# Redesigning an antibody Fv against an ArsR family regulator

The target was an ArsR family transcriptional regulator from Methanothrix harundinacea.

Target sequence: MSDPFRLAILQLLREGELCVCEIMTAFDKPQSSTSHHLSILKRASLVKERKDGKWSRYRLSEGAVIEMMNLARLLTGD

Starting Fv, with heavy (H:) and light (L:) chains each numbered sequentially: VH: QVQLVQSGAEVKKPGASVKVSCKASGYDFIYLAFHWVRQAPGQGLEWIGEFIPINGKENYNEKFKSKATMTVDTSTNTAYMELSSLRSEDTAVYYCASFPLFSPSAGDQYWGQGTLVTVSS VL: DIQMTQSPSSLSASVGDRVTITCSASSSVDLFYWYQQKPGKAPKLLIYDTSSLVSGVPSRFSGSGSGTDYTFTISSLQPEDIATYYCQQDYDSRWTFGQGTKVEIK

Backbone model:
Amino acid sequence: MSDPFRLAILQLLREGELCVCEIMTAFDKPQSSTSHHLSILKRASLVKERKDGKWSRYRLSEGAVIEMMNLARLLTGD
Amino acid sequence: QVQLVQSGAEVKKPGASVKVSCKASGYDFIYLAFHWVRQAPGQGLEWIGEFIPINGKENYNEKFKSKATMTVDTSTNTAYMELSSLRSEDTAVYYCASFPLFSPSAGDQYWGQGTLVTVSS
Amino acid sequence: DIQMTQSPSSLSASVGDRVTITCSASSSVDLFYWYQQKPGKAPKLLIYDTSSLVSGVPSRFSGSGSGTDYTFTISSLQPEDIATYYCQQDYDSRWTFGQGTKVEIK
């Protein structure tokens, strides 16, 4: 029913660096919404941005790998 | 369900400082993002800034950059905002608002009850 | 800084009326939000990402818009909808609120 979009973005980025266009397409979301969520993840140091012409590319930060392990524990609960 | 409980009302004289607290529960504190918003009597909402506990990053409205200082205490799951050099125009209700970085529900956003700060001579 | 112009500043309507509130930003924004605030209470988020309803918000509330121009609509005004409504934009992690629209029943 509900799916945390920002966590889904991180899970997608496990496969490697993606441009915002590829992330939009994967989730069928507008660019403005997708870019907003990526900016939140960047401010939280969970992704790193690399500018490639007019498009930004995003990859997981080292901290995101550690936090995804912690988040997996939290989401599965006890 | 995140809950935000703020400290009680304060009455201050011009030139003083005040520190407003916002205690969070119901989510892992470091995965929350915090915003501070004020509302002067009979006026609209005014954004003060954002604080992100996981990396300590701060983003201030330029209007408040020399007025407000945002901090957190992760051991007590509490966010703080300190206002310095208070003036009568700083009289307002101060809100903390928060959202989980990884919410299971779309649009999750939580607000404290507000803290009235009155600055009078 | 992005300027937000919210219109009207106040309105009075009958139960069952369609109510429309608009916000214009001085430049394009990332995301757009709508809040309801009742006296003595914190603001309550109704609509996020321009048109998405928060869970539990009645379907009579809707939002639309793009670029610089955004619209909030109550399709059939109810007595419990008496409140002040605010638009809010988020651009590069900065929030800007409109000045608010006070909605009253005739």
């Amino acid at each position: 029913m509900s799916d945390p979009f920002r966590l889904a973005i991180l899970q997608l980025l496990r496969e490697g660096e993606l441009c915002v266009c590829e992330i939009m397409t994967a989730f069928d979301k507008p660019q403005s919404s997708t870019s907003h969520h990526l900016s939140i993840l960047k401010r939280a140091s969970l992704v790193k941005e690399r500018k490639d012409g007019k498009w930004s590319r995003y990859r997981l930060s080292e901290g995101a790998v550690i936090e995804m392990m912690n988040l997996a524990r939290l989401l599965t609960g006890d | 369900q995140v809950q935000l409980v703020q400290s009680g009302a304060e009455v201050k004289k011009p030139g003083a400082s005040v520190k407003v607290s916002c205690k969070a529960s119901g989510y892992d504190f470091i995965y929350l993002a915090f915003h501070w918003v004020r509302q002067a009597p009979g006026q609209g909402l005014e954004w003060i800034g954002e604080f992100i506990p996981i990396n300590g990053k701060e983003n201030y409205n330029e209007k408040f950059k020399s007025k407000a200082t945002m901090t957190v205490d992760t051991s007590t799951n509490t966010a703080y905002m300190e206002l310095s050099s208070l003036r009568s125009e700083d009289t307002a209700v101060y809100y903390c608002a928060s959202f989980p970085l990884f919410s299971p529900s779309a649009g999750d956003q939580y607000w404290g009850q507000g803290t009235l700060v009155t600055v009078s001579s | 800084d992005i300027q937000m112009t919210q219109s009207p500043s106040s309105l009075s309507a009958s139960v069952g009326d369609r109510v429309t509130i608009t916000c214009s930003a001085s430049s394009s924004v990332d995301l757009f939000y709508w809040y309801q605030q009742k006296p003595g209470k914190a603001p309550k988020l109704l609509i996020y990402d321009t048109s998405s309803l928060v869970s539990g918000v009645p379907s009579r509330f809707s939002g639309s818009g793009s670029g610089t121009d955004y619209t909030f609509t109550i399709s059939s005004l109810q007595p419990e909808d008496i409140a002040t409504y605010y638009c809010q934009q988020d651009y590069d992690s900065r929030w800007t609120f409109g000045q608010g629209t006070k909605v009253e029943i005739k």

None of these binders was made or tested, so all structures and binding outcomes are computed predictions.

## 1. H:Y31R/L:L31F

H:Y31 hydrogen-bonded to target E67 and lay against E67 and L71, while L:L31 touched target H36. Compared with the starting design, our first baseline, the pair was predicted to reduce affinity. The variant could not be placed reliably. Losing the tyrosine's mix of polar and nonpolar contacts may have hurt, but either replacement could have been responsible.

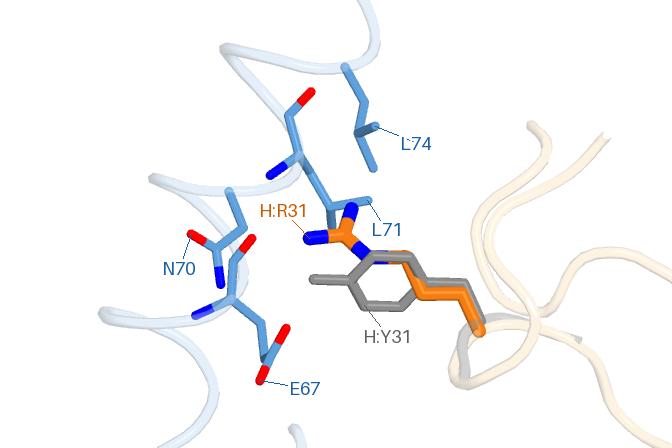
H:Y31R overlaid on the earlier pose near target E67, N70, L71 and L74, with the old side chain gray, the new one orange and target residues blue. Each close-up shows one of several predicted models, with close polar atoms joined by dashes; a bond that most other predictions lack is treated as absent in the text.

## 2. H:S103L

H:S103, in CDR-H3, just grazed target P4. With leucine there, the modelled binder held the target more loosely. Its pose was uncertain, so the contacts offered no explanation.

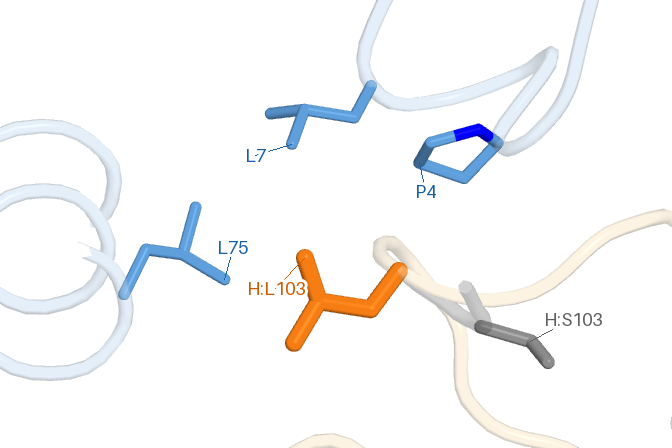
H:S103L beside target P4, L7 and L75.

## 3. H:F102A/H:S103E

H:F102 sat among target R6, L7, L10, L41, L46 and L71, and H:S103 brushed P4. The predicted result was a setback, and no dependable pose emerged. Alanine probably covered too little of this largely hydrophobic patch, though the glutamate may also have contributed.

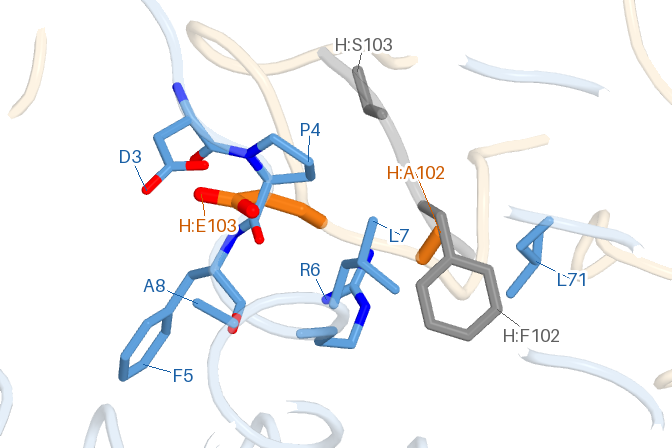
H:F102A/H:S103E overlaid on the earlier pose near target P4, R6, L7 and L71.

## 4. H:A33F

H:A33, in CDR-H1, had no consistent contact with the target. This variant's computed binding was far stronger than the baseline's. The new ring rested on target I40 and A44, while H:I52 gave up its contact with A44. Phenylalanine likely filled space beside a nonpolar helix face that alanine could not reach. The variant became the baseline.

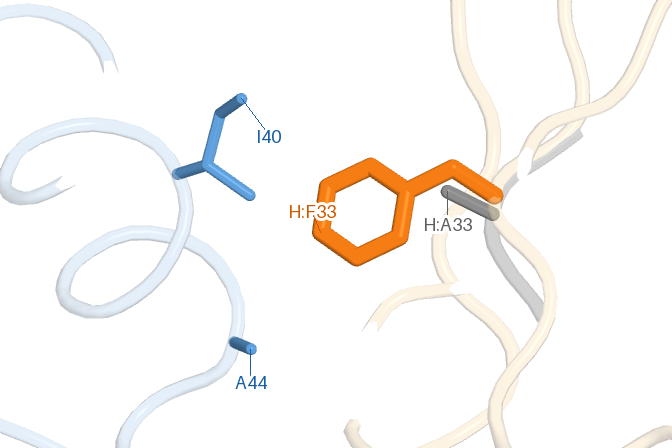
H:A33F with target I40 and A44.

## 5. H:I54W/H:F102K

H:I54 touched target A44, and H:F102 now contacted P4, R6, L7, L10 and L46. With both replacements, the binder was expected to bind much less tightly. The pose was unresolved. Lysine would plausibly be unwelcome among leucines and beside R6, but the bulky tryptophan could have shared the blame.

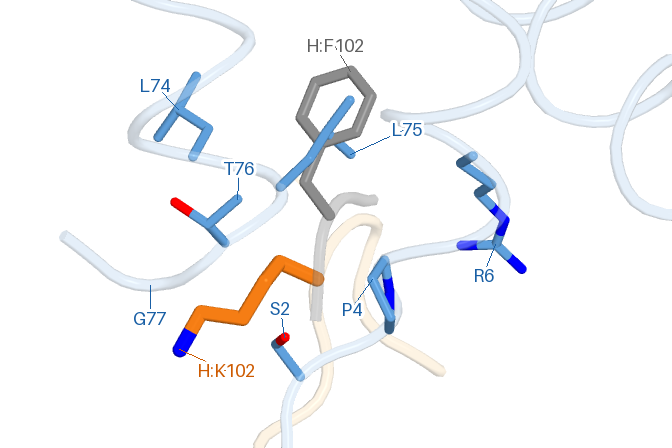
H:F102K near target P4, R6, L74 and L75.

## 6. H:S103R

H:S103 lay at the edge of target P4 and F5. Arginine appeared to impair modelled binding. It brought a positive charge close to target R6, and although H:F102 gained L41, H:F99 lost I40 and L:L31 lost S33. Repulsion was a likely factor, but since leucine also fared worse, size or the loss of the serine hydroxyl may have mattered too.

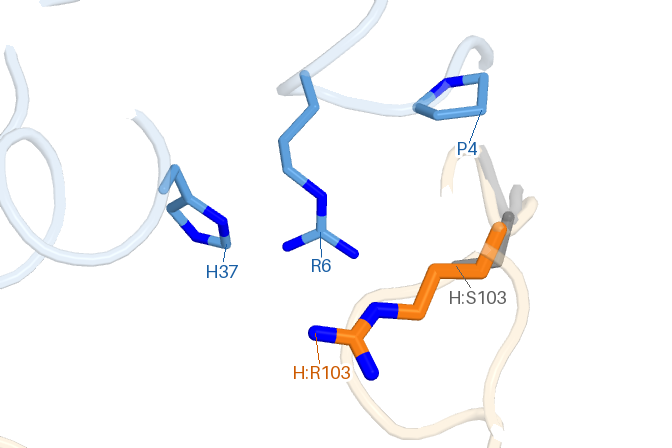
H:S103R near target P4, R6 and H37.

## 7. H:I30T

H:I30 made no lasting target contact. Threonine was predicted to preserve affinity. It did not engage the target either, which probably explained the indifference. The baseline kept its isoleucine.

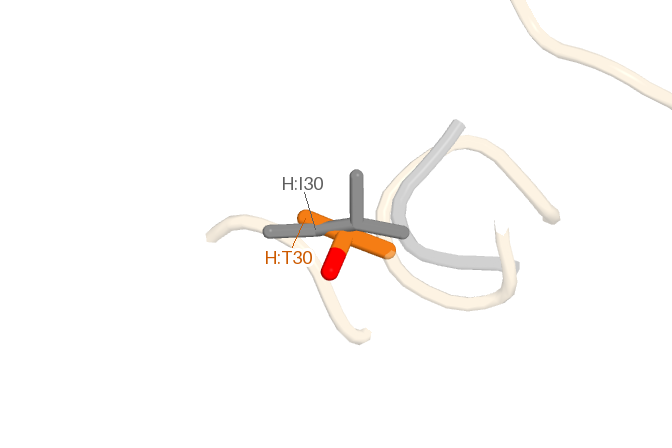
H:I30T, with no target residue close enough to draw.

## 8. H:L101F

H:L101 hydrogen-bonded through its backbone to target R6 and rested its side chain on A44. Once phenylalanine was in place, the binder held the target far more loosely in the prediction. The hydrogen bond survived and the ring touched I40, L41, A44 and L46, but H:F102 lost L46. The ring may have crowded its neighbor, so broader contact did not mean a better fit.

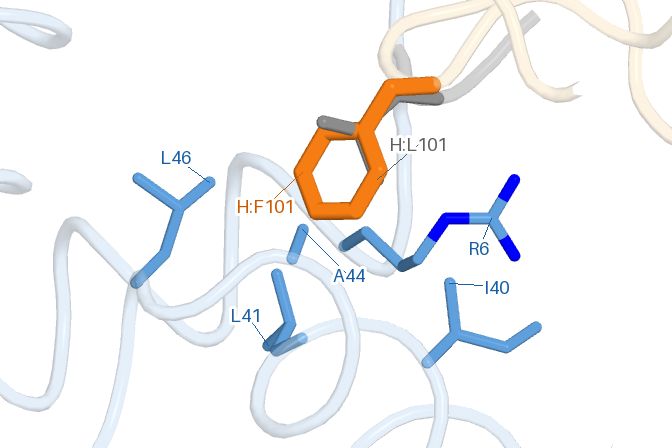
H:L101F among target R6, I40, L41, A44 and L46.

## 9. H:L101Q/H:P104K

H:L101 engaged target R6 and A44, while H:P104 skimmed S2, D3 and P4. Together the replacements amounted to a predicted setback. Glutamine kept the backbone bond, added a hydrogen bond to R6 and touched L46; lysine bonded to the backbone of target L75. H:Y31 gained L74 and H:I52 regained A44, but H:F99 lost I40 and L:L31 lost S33. The new bonds perhaps failed to repay putting an amide in a nonpolar site or losing proline's rigidity.

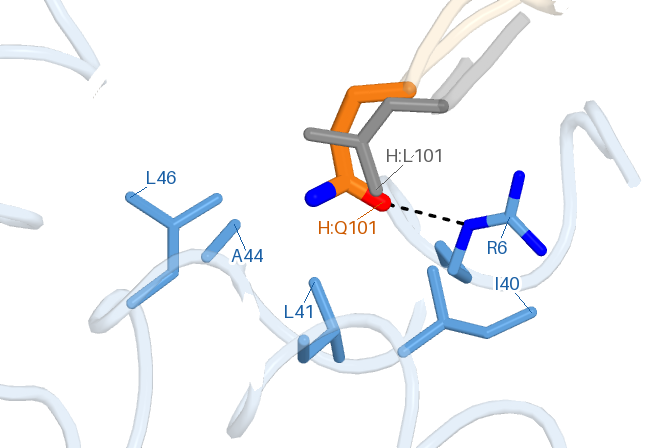
H:L101Q with target R6, I40, L41, A44 and L46.

## 10. H:N55F/H:P100W

H:N55 hydrogen-bonded to target S45 and the R43 backbone, and the backbone of H:P100 bonded to R6. Computed binding for this variant was far weaker than the baseline's. Phenylalanine lay on target S45, L46 and G63, and tryptophan on L74, with those hydrogen bonds gone. Among other shifts, H:F102 lost L46 and the light chain lost contacts with S33 and H36. Nonpolar bulk seemed a poor substitute for the polar anchors, though the two effects could not be separated.

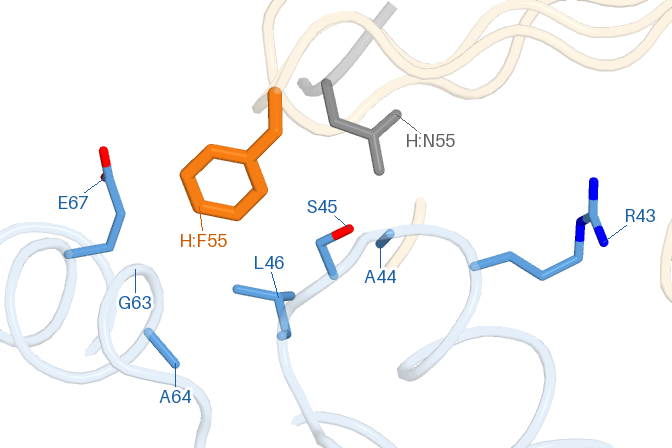
H:N55F near target R43, S45, L46 and G63.

## 11. H:E50Q/L:Y33E

H:E50 formed a salt bridge with target R43, and L:Y33 hydrogen-bonded to H36. With this pair, the binder was expected to bind much less tightly. No trustworthy pose was found. Neutralizing the partner of R43, removing the tyrosine, or both could have accounted for the drop.

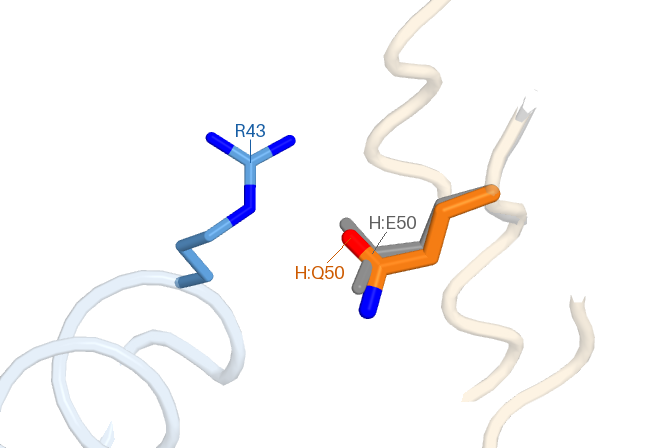
H:E50Q overlaid on the earlier pose beside target R43.

## 12. L:L31R

L:L31 leaned on target S33 and H36. Arginine appeared to leave predicted binding about the same. It still touched H36 and hydrogen-bonded to the S32 backbone, while L:D90 lost H36. The gains and losses probably cancelled on this polar surface, and the baseline stayed unchanged.

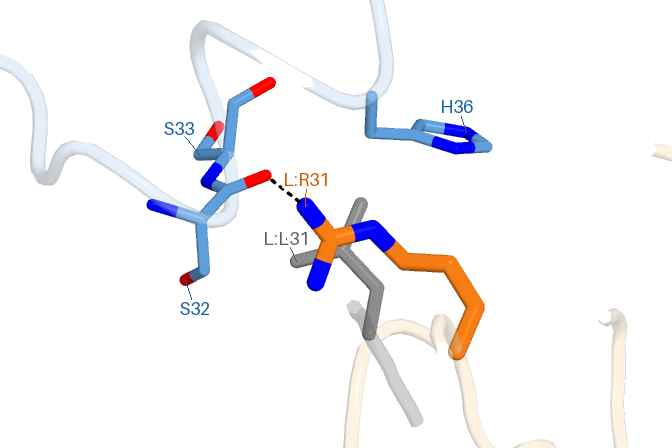
L:L31R with target S32, S33 and H36.

## 13. H:A106L/L:L31Y

H:A106 had no regular target contact, and L:L31 touched target S33 and H36. Relative to the baseline, the pair was predicted to enhance affinity. Leucine reached H36 and H37, while tyrosine lay against H36 and S39 and hydrogen-bonded to S39. H:S103 also gained hydrogen bonds to R6, and H:N55 settled against S45.

Better coverage of the histidine-bearing helix presumably outweighed the loss of the H:E50 salt bridge, the H:F99 contact with I40 and the L:D90 contact with H36. Neither replacement could be credited alone, and both entered the baseline.

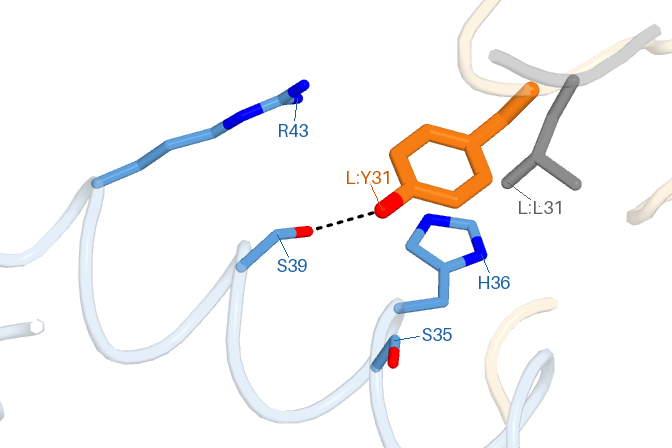
L:L31Y near target S35, H36, S39 and R43, with the old binder overlaid on the new pose.

## 14. H:I54H/H:L106F

H:I54 now touched target A44, L46 and E67, and H:L106 lay on H36 and H37. With these replacements installed, the modelled binder held on far more loosely. Histidine hydrogen-bonded to E67 and the A44 backbone, while phenylalanine contacted F5 instead of the target histidines. The H:E50 salt bridge and the H:F99 contact with I40 returned, but H:S103 lost its bonds to R6. That loss, leaving H36 and H37, or the cost of burying a polar ring might each have contributed.

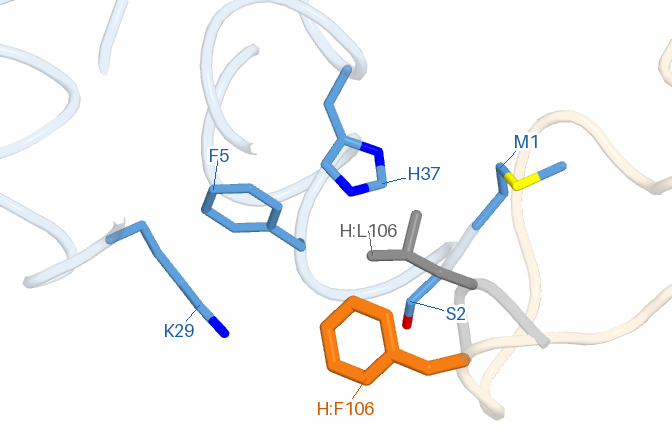
H:L106F near target F5, K29 and H37, with the old binder overlaid on the new pose.

## 15. H:F102V/L:S93G

H:F102 contacted target P4, R6, L7, L10, L46 and L71, while L:S93 touched and hydrogen-bonded to R43. The predicted result was an improvement. The pose shifted, with valine against P4, L7, L71 and L75 and glycine only grazing S39 and R43. H:Y27 and H:D28 reached target L74, and H:Y31 hydrogen-bonded to N70, though H:I54 lost E67 and H:S103 lost its backbone bond to R6.

The smaller residues may have let the Fv settle toward the target's C-terminal helix, with valine, unlike alanine or lysine, still giving enough nonpolar cover. Their separate contributions were unknown, and both joined the baseline.

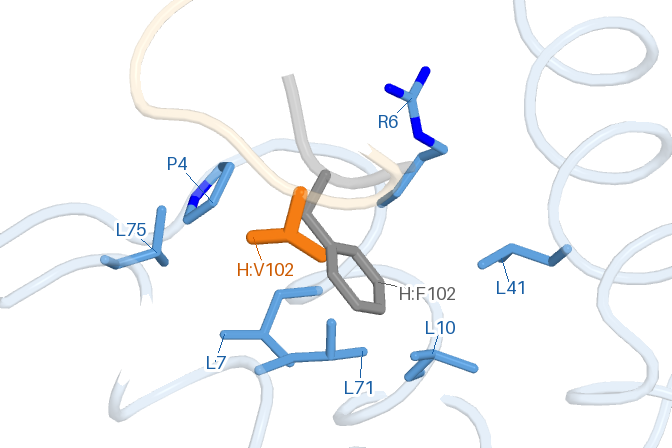
H:F102V among target P4, L7, L71 and L75.

## 16. H:L101F

In the shifted pose, H:L101 kept its backbone bond to target R6 and touched A44, L46 and L71. Computed binding with phenylalanine was far weaker than the baseline's. The ring retained R6, A44 and L46 but not L71. Despite some gains elsewhere, H:F99 lost I40, H:P104 lost L75 and H:L106 lost F5. As in variant 8, the ring probably fitted poorly and disturbed the loop, even with a smaller neighbor.

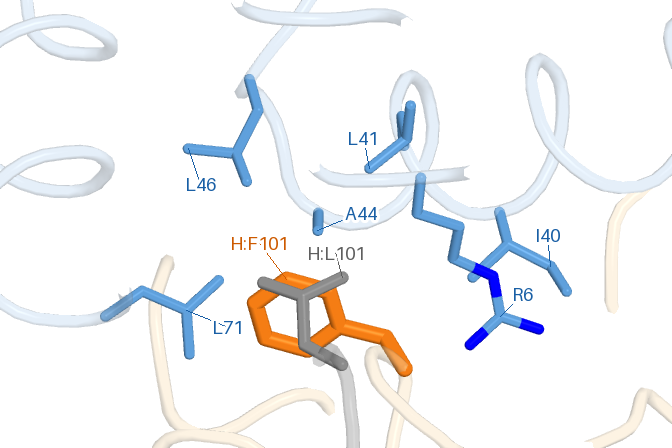
H:L101F with target R6, A44, L46 and L71.

## The best design and what the target wants

Variant 15 was the best overall, carrying H:A33F/H:F102V/H:A106L/L:L31Y/L:S93G. It was predicted to bind far better than the starting design, with a confidently modelled interface.

Final sequence: VH: QVQLVQSGAEVKKPGASVKVSCKASGYDFIYLFFHWVRQAPGQGLEWIGEFIPINGKENYNEKFKSKATMTVDTSTNTAYMELSSLRSEDTAVYYCASFPLVSPSLGDQYWGQGTLVTVSS VL: DIQMTQSPSSLSASVGDRVTITCSASSSVDYFYWYQQKPGKAPKLLIYDTSSLVSGVPSRFSGSGSGTDYTFTISSLQPEDIATYYCQQDYDGRWTFGQGTKVEIK

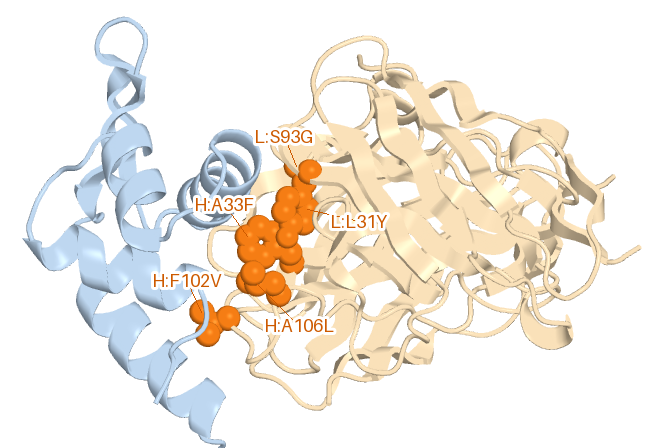
The final complex, with the target pale blue, the binder pale orange and side chains that differ from the start as orange spheres.

The predictions favored well-fitted hydrophobic side chains at the center. The clearest case was H:F33 over target I40 and A44. Beside it, H:L101 covered A44, L46 and L71, and H:V102 met P4, L7, L71 and L75, although valine was assessed only together with L:G93.

Around that core, they favored keeping the polar partners: H:Y31 for target E67 and N70, H:E50 for R43, H:N55 for S45 and the R43 backbone, and the H:P100 and H:L101 backbones for R6. These side chains were mostly replaced in pairs, so their individual worth remained uncertain. H:L106 and L:Y31 were favored jointly, ending against target F5 and H37, and S33 and H36, respectively.

The predictions argued against phenylalanine at H:101 and against leucine or arginine in place of H:S103. More tentatively, they disfavored alanine or lysine at H:102 and trading hydrogen-bonding anchors for aromatic bulk.